User: The target is the toxin CcdB from Enterovirga rhinocerotis, with this sequence: MRQFSVCRLKGRSGTLSGRLVVVLQHDLLSDLRTRIVAPLLSLTEADAIGRIAPEVAFGGRRYRLCLYELMTIDISSLSEPSGTVDVHDAVMRGIDQIFAGV
The starting antibody Fv, heavy chain then light, each numbered straight through: VH: QVQLQQPGAEVVKPGASVRLSCKASGYTFTKYYMNWVKQRPGQGLEWIGNIDPSDGDTNHNEKFKSKATLTADTSSSTAYMQLSSLTSDDSAVYYCARSNGYELALQYWGQGTTLTVSS VL: DVQMTQSPASLSVSVGETVTITCRASENIDDDLAWYQQKQGKSPQLLVYAASILHAGVPSRFSGSGSGTQYSLKINSLQSEDFGSYYCQHYSYDGSTFGSGTKLEIK

A model of the two together, with the target as the first chain:
Amino acid sequence: MRQFSVCRLKGRSGTLSGRLVVVLQHDLLSDLRTRIVAPLLSLTEADAIGRIAPEVAFGGRRYRLCLYELMTIDISSLSEPSGTVDVHDAVMRGIDQIFAGV
Amino acid sequence: QVQLQQPGAEVVKPGASVRLSCKASGYTFTKYYMNWVKQRPGQGLEWIGNIDPSDGDTNHNEKFKSKATLTADTSSSTAYMQLSSLTSDDSAVYYCARSNGYELALQYWGQGTTLTVSS
Amino acid sequence: DVQMTQSPASLSVSVGETVTITCRASENIDDDLAWYQQKQGKSPQLLVYAASILHAGVPSRFSGSGSGTQYSLKINSLQSEDFGSYYCQHYSYDGSTFGSGTKLEIK
């Protein structure tokens, strides 16, 4: 499971079952059984605009990557990756805003 | 080449059970949901349910929850649907169809099994 | 469960005409909608997914559109091979609903 992979939440992950998520966790942490992810939501579903929910294109559709909804997910609850997104700088800016206020 | 192979026809008596098969090839069987779809003669499509072959987890249309049992055999890359307590309403073509792990549309379809429930 | 209302139930049209088929969902489905073509005696075939994305190999005379609860399939310059039945489908992780279908017949 690589950083910035797009996966679906599998099984009974509560109200988020079947949602697309992006793996944010760096590949150096791949020995952990869990992954830190953020959901991809539709542009009308996501309330925030700006750095904490950057717009992301994937598979011909547009989403918001909702960095303010970080989740820790057991790797067995993530589908095989459907692809990756090129979001490193947008994620770092959003994470900086969320945790450091910059 | 992704292929889903189904027997062409089955004839069974009312009250019996039948197990329909869908043999998959050309892809990693455990990576994708397998779906089952019913179509009665001259009628539309009805989704029955799906199965995740990696762990056997299933979802059903509520209408079919007591009628259909979905299983998968990873060693043979075959999905199965058992239909119980058969009646004439169960006479239909039954398709298996593989969804995409990204988009859950039904991308690949078997040729269908025509089930006839007849005394 | 999401309910899909598909219209019309049938159309009688000539080659070269433009056809529009519609589906209405009972609630917002976030473009998780597919269109299928089924010719007599054959399995359904995927035409469009994600409301507007053409499946590989589908002719460009087919197009999907819509959002929220209202979706359409358009066929420009109808060809003789386009006659058959068409179905919309809302798809999700744990469920799926097909529209009732539209039979497209040659006039």
Structures and outcomes here are all computed, not measured: each effect rests on how a structure prediction model scores the interface. Round 1 is heavy Y102→K + L104→F, both in CDR-H3. What happens?

Advisor: Heavy Y102 lies against target L20, F58, G59 and S82, and its backbone hydrogen-bonds to R8. Heavy L104 packs against R8. The pair of swaps is predicted to destabilize the complex strongly, and the model no longer places the antibody with confidence. A likely reason is that K102 puts a charge where an aromatic ring had covered L20 and F58. L104→F is never tried alone, so its share is unknown. The baseline stays as it was.

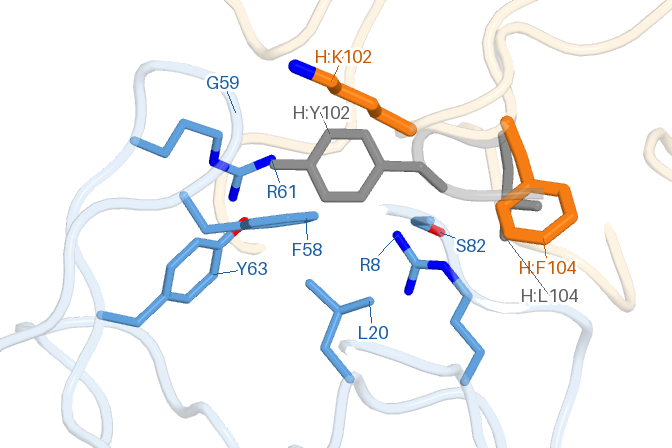
Heavy Y102→K and L104→F near target R8, L20, F58 and S82, with the old side chains gray, the new ones orange and the target blue. Only one of the repeated predictions is pictured each time, with dashes for its possible hydrogen bonds; some don't hold up in repeat predictions, and the text doesn't count them.

User: Round 2 is heavy D52→L in CDR-H2 + light I53→P in CDR-L2. What do those residues do beforehand?

Advisor: Heavy D52 forms a salt bridge with target K10, and light I53 packs on G60. The calculation disfavors the double swap by a large margin, again with no trustworthy placement. Leucine cannot pair with K10's positive charge, which may explain part of it. Proline might also disturb the CDR-L2 loop, but this round can't separate the two. The starting design remains the baseline.

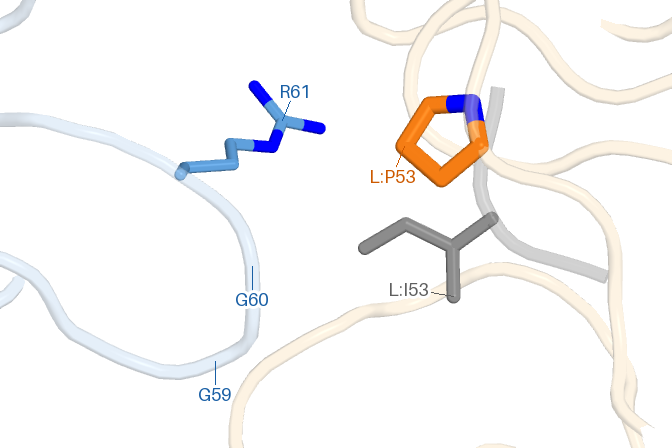
Light I53→P near target G59, G60 and R61.

User: Round 3 returns to heavy Y102, this time as Y102→F + L106→P, both in CDR-H3. Does losing one hydroxyl matter?

Advisor: Y102 has the contacts described in round 1, none of which uses its hydroxyl. L106 has no steady contact with the target. Together the swaps are predicted to stabilize the complex, a plain gain, and they become the new baseline. F102 keeps every earlier contact and adds Y63, while P106 still touches nothing. The likely reason is that an all-carbon ring suits this greasy patch, though P106 could contribute by shaping the loop. Light Y91 also gains a hydrogen bond to R61.

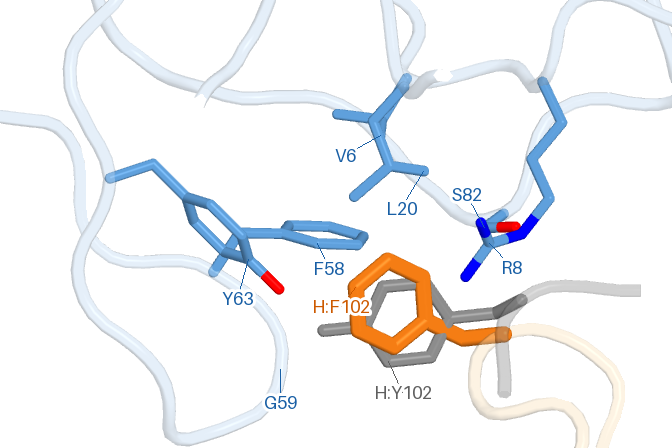
Heavy Y102→F near target R8, L20, F58, Y63 and S82.

User: Round 4 is all light chain: D30→I in CDR-L1, I53→L in CDR-L2 and Y91→T in CDR-L3. What is at stake?

Advisor: In the baseline, D30 hydrogen-bonds to target T44 and, through its backbone, to R61, and it packs on E45 despite the like charge. I53 packs on G60, and Y91 hydrogen-bonds to R61. The calculation disfavors the trio, a plain loss rather than a collapse, so none is kept. I30 retains only the packing on E45, L53 still covers G60, and T91 has no steady contact. The lost polar contacts are the likeliest cause, but the round can't say which matters most.

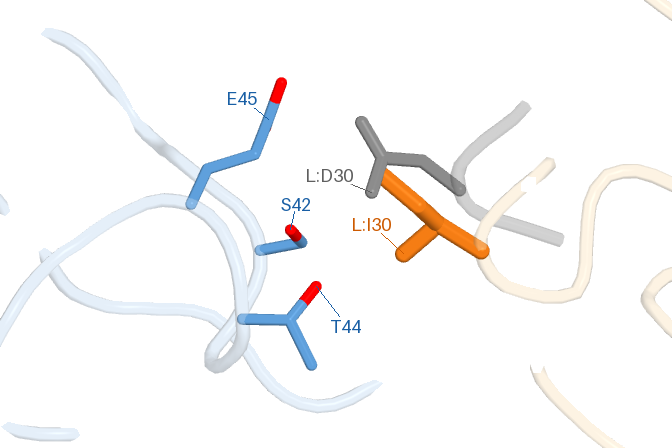
Light D30→I near target S42, T44 and E45.

User: Round 5 is a single swap, heavy D52→S. Could a small polar residue stand in for the acid?

Advisor: D52 still has its salt bridge with target K10 here. On its own, D52→S is predicted to destabilize the complex strongly, and no confident placement survives. Serine is polar but uncharged, so the probable cause is the loss of a negative charge opposite K10. That also makes D52→L a credible contributor to round 2. D52 stays in the baseline.

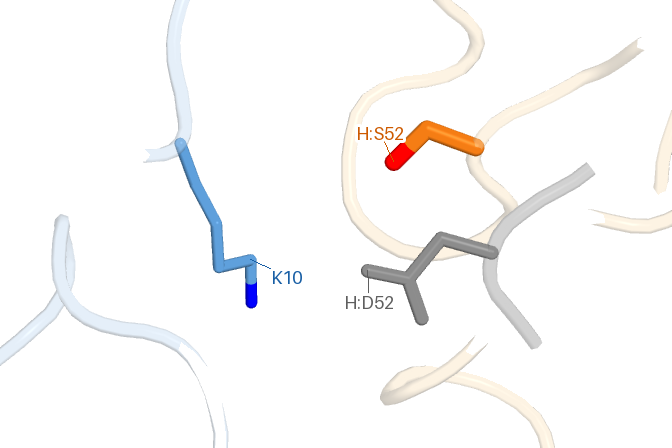
Heavy D52→S near target K10.

User: Round 6 removes two more acids: heavy D57→H in CDR-H2 + light D32→S in CDR-L1. What were they touching?

Advisor: In this baseline D57 makes only marginal contact with target G11 and R12, whereas D32 holds a salt bridge with R61. The result is a large predicted loss, with the antibody's position left uncertain, and the baseline is unchanged. Serine cannot replace D32's charge beside R61, and histidine is a poor match for basic R12. Either could be responsible.

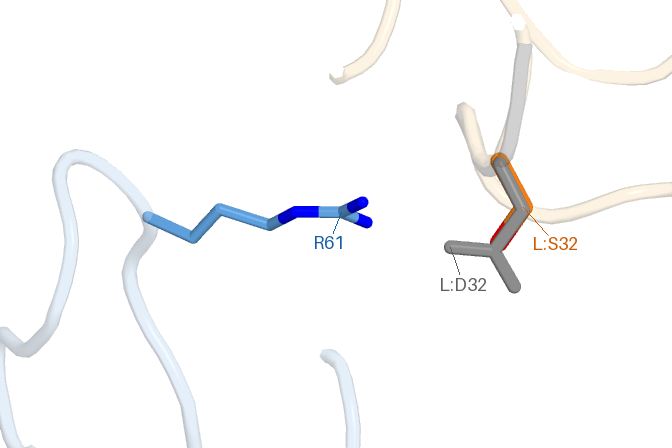
Light D32→S near target R61, with the variant laid onto the earlier design's pose.

User: Round 7 is light D30→Y + Y91→E. Wouldn't a glutamate at 91 suit R61?

Advisor: On charge alone, it might. Y91 already hydrogen-bonds to R61, and D30 has the contacts given in round 4. Yet the pair is strongly disfavored by the calculation, and the modelled interface is no longer reliable. D30→Y replaces a small acid with a bulky ring, which may not fit there, but the contacts don't show which swap does the damage. Neither is carried forward.

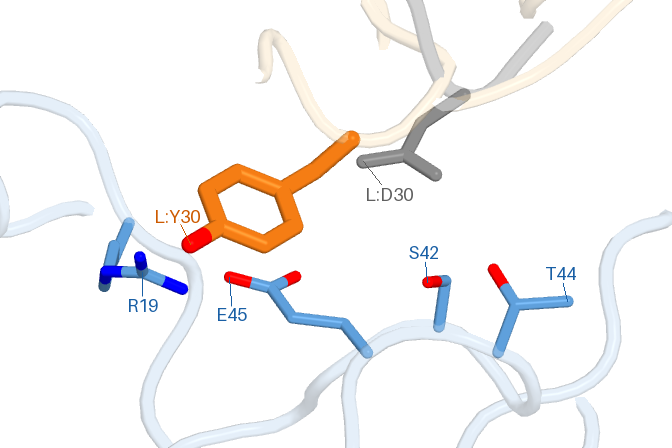
Light D30→Y near target R19, S42, T44 and E45.

User: Round 8 is heavy G101→F + F102→L in CDR-H3, with light Y91→K. Isn't that a lysine near an arginine?

Advisor: It is: Y91 hydrogen-bonds to target R61 in the baseline. G101 only grazes S82, and F102 covers L20, F58, G59, Y63 and S82. The trio is nonetheless predicted to stabilize the complex, a plain gain, and all three swaps enter the baseline. F101 now packs on S79 and E80, with a backbone hydrogen bond to R8. L102 keeps R8, L20 and F58 but gives up the rest, and K91 has no steady contact. F101's new packing is a plausible source of the gain, though not an isolated one.

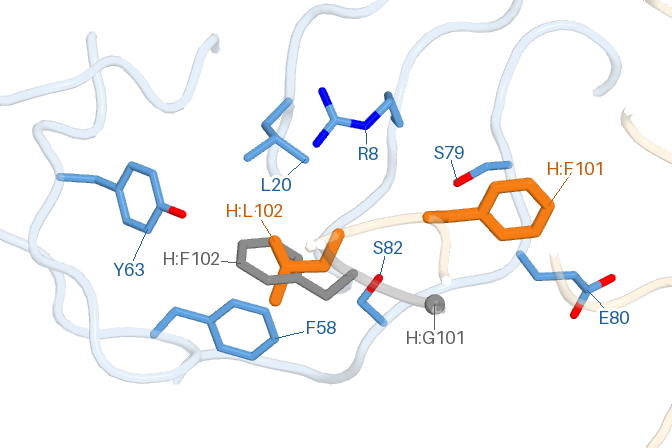
Heavy G101→F and F102→L near target R8, L20, F58, S79 and E80.

User: Round 9 is heavy F101→I, light D30→Y and light I53→D. What do the three hold at this point?

Advisor: F101 has the contacts just described. D30 hydrogen-bonds to target T44 and, by its backbone, to R61, and I53 packs on G60. This combination is predicted to be much less stable, without a dependable pose, so the baseline stands. Isoleucine lacks the flat ring of phenylalanine, and D53 puts a charge where a greasy side chain had packed. With three swaps at once, no single cause can be named, though D30→Y has now been part of two large losses.

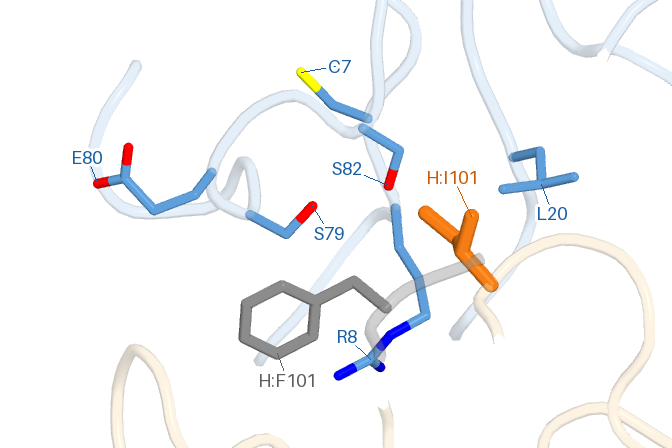
Heavy F101→I near target R8, L20, S79, E80 and S82.

User: Round 10 changes only heavy L102→F, restoring the earlier ring beside F101. Is there room for both?

Advisor: L102 packs on target L20 and F58, with its backbone bonded to R8. The calculation favors the swap, another plain gain, and F102 joins the baseline. It keeps those contacts and regains G59, Y63 and S82. The broader aromatic surface probably explains it. This single swap also suggests that round 8 gained despite F102→L, not because of it.

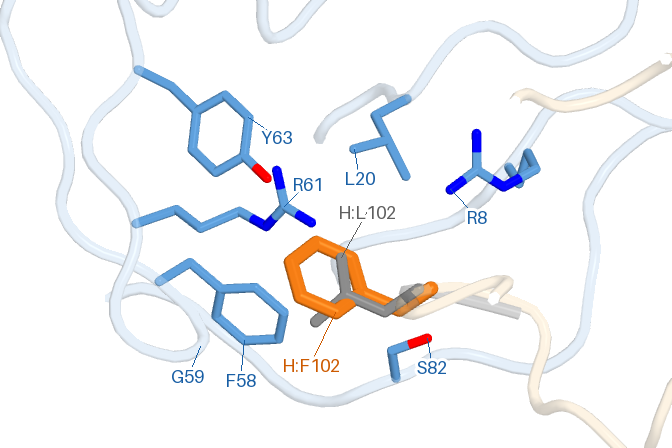
Heavy L102→F near target L20, F58, G59, Y63 and S82.

User: Round 11 is heavy D55→L in CDR-H2. What does D55 do?

Advisor: Very little by contact: it just reaches target K10. Even so, D55→L is predicted to destabilize the complex, a plain loss, and D55 stays. L55 actually packs more firmly on K10, and heavy K31 gains a salt bridge with E80, so counting contacts would mislead here. The likelier issue is the loss of negative charge near the basic K10 and R12.

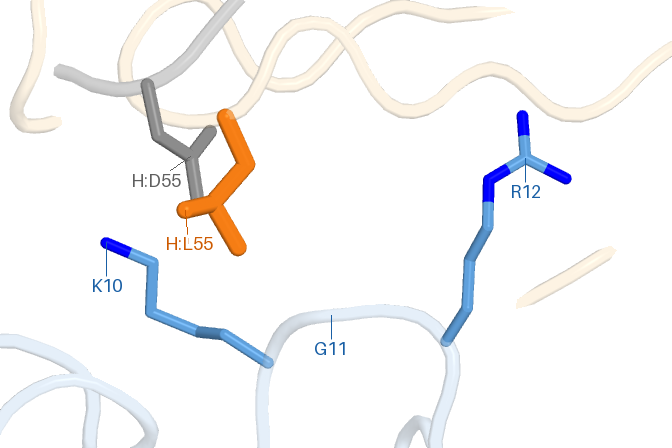
Heavy D55→L near target K10, G11 and R12.

User: Round 12 is heavy K31→H in CDR-H1, heavy F101→Q and light D32→I. Which contacts are involved?

Advisor: K31 packs on target E80, F101 packs on S79 and E80 with a backbone bond to R8, and D32 pairs with R61. Together the swaps bring a severe predicted loss, and the model finds no pose it trusts. Isoleucine cannot make D32's salt bridge, and glutamine loses F101's ring; the blame can't be divided further. The baseline holds.

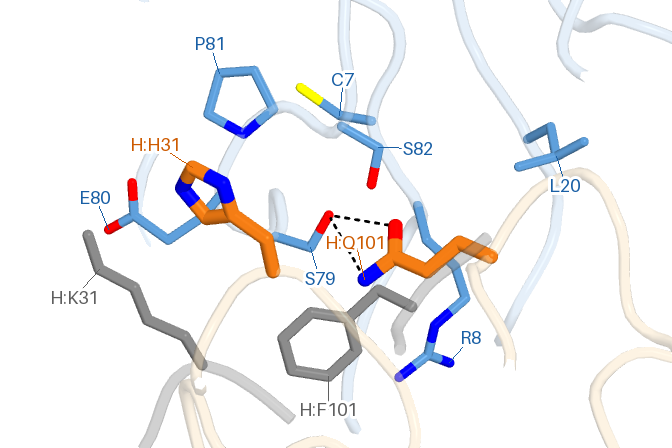
Heavy K31→H and F101→Q near target R8, S79, E80 and S82.

User: Round 13 is light Y93→Q alone, in CDR-L3. Can glutamine do tyrosine's job?

Advisor: Y93 packs on target R8, S17 and G18, and its side chain hydrogen-bonds to the backbone of G11. The calculation strongly disfavors the swap, so Y93 remains. Q93 touches only G18. Heavy D52 and D55 both gain salt bridges with K10, while heavy S54 loses its hydrogen bond there, and the new charge pairs don't compensate. The missing aromatic ring is the probable reason.

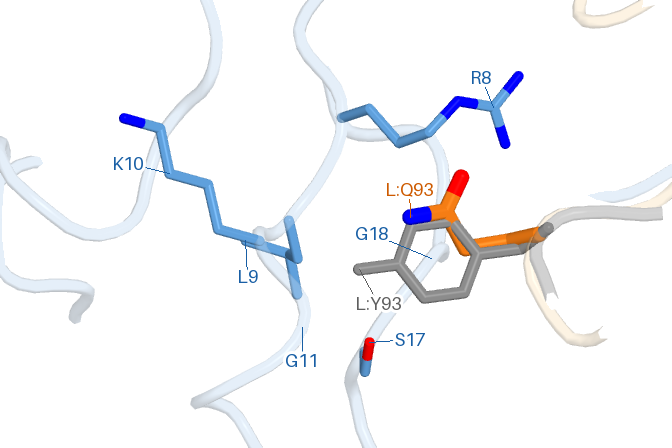
Light Y93→Q near target R8, G11, S17 and G18.

User: Round 14 keeps a ring there: light Y93→F + heavy K31→N. Is that enough?

Advisor: The tyrosine contacts are as in round 13, and K31 packs on target E80. The pair is still predicted to destabilize the complex, but less severely than Y93→Q, and it is not adopted. F93 packs on R8, G11, S17 and G18 without the hydrogen bond to G11, and N31 still packs on E80 without lysine's positive charge. Either loss could matter.

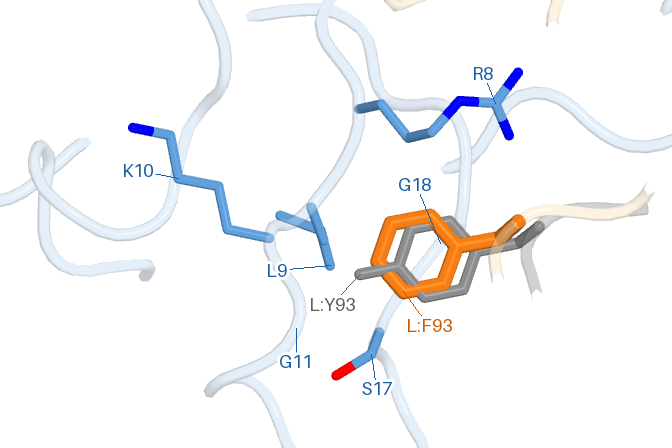
Light Y93→F near target R8, G11, S17 and G18.

User: Round 15 is heavy F101→Y, which adds a hydroxyl. What does that do?

Advisor: F101 packs on target S79 and E80 and has its backbone bond to R8. The swap is favored by the calculation, a plain gain, and Y101 enters the baseline. It keeps R8 and S79 but loses the packing on E80, so the listed contacts don't explain the improvement. A hydroxyl may simply suit these polar surroundings.

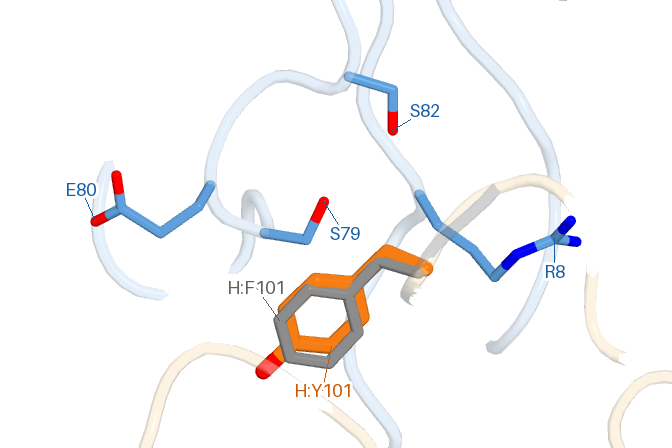
Heavy F101→Y near target R8, S79, E80 and S82.

User: Which design comes out best overall?

Advisor: The baseline after round 15, predicted to be far more stable than the start. It carries heavy G101→Y, Y102→F and L106→P, with light Y91→K: VH: QVQLQQPGAEVVKPGASVRLSCKASGYTFTKYYMNWVKQRPGQGLEWIGNIDPSDGDTNHNEKFKSKATLTADTSSSTAYMQLSSLTSDDSAVYYCARSNYFELAPQYWGQGTTLTVSS VL: DVQMTQSPASLSVSVGETVTITCRASENIDDDLAWYQQKQGKSPQLLVYAASILHAGVPSRFSGSGSGTQYSLKINSLQSEDFGSYYCQHKSYDGSTFGSGTKLEIK

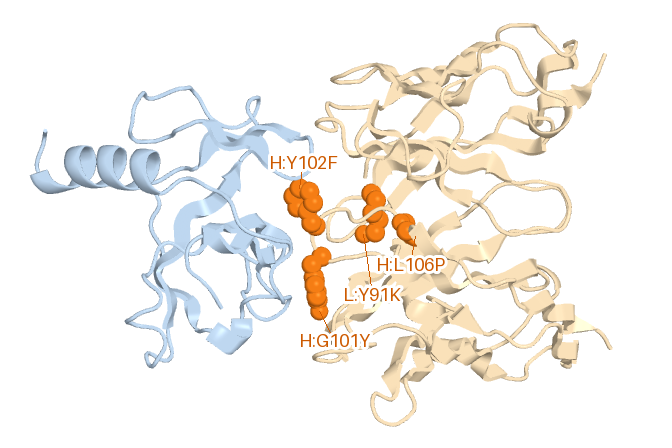
The whole final complex, with the target pale blue, the antibody pale orange and the side chains that differ from the start shown as orange spheres.

User: So what does this target want from a binder?

Advisor: The predictions favor a large aromatic at heavy 102, over target L20, F58 and Y63: phenylalanine beats leucine directly, and lysine appears only in a failed pair. Next to it, heavy 101 favors an aromatic, with tyrosine ahead of phenylalanine. Light 93 wants tyrosine, for both its ring and its bond to G11.

Around these, the target's basic residues call for acids. Heavy D52 and D55 are each supported by a single swap, near K10 and R12. Light D32 pairs with R61, and its replacements appear only in failed combinations, as do those of heavy D57. Heavy E103 also pairs with R61 but is never varied. Light D30 is best left alone, though its swaps always came in company.

Heavy K31 suits acidic E80, and light I53 suits a greasy side chain on G60; the evidence for both is indirect. Light 91 is more forgiving, since lysine there sits within a winning set.

What to avoid, then, is charge on the greasy patch, neutral side chains in place of the CDR-H2 acids, and loss of the ring at light 93. Whether any of these antibodies really binds remains unknown.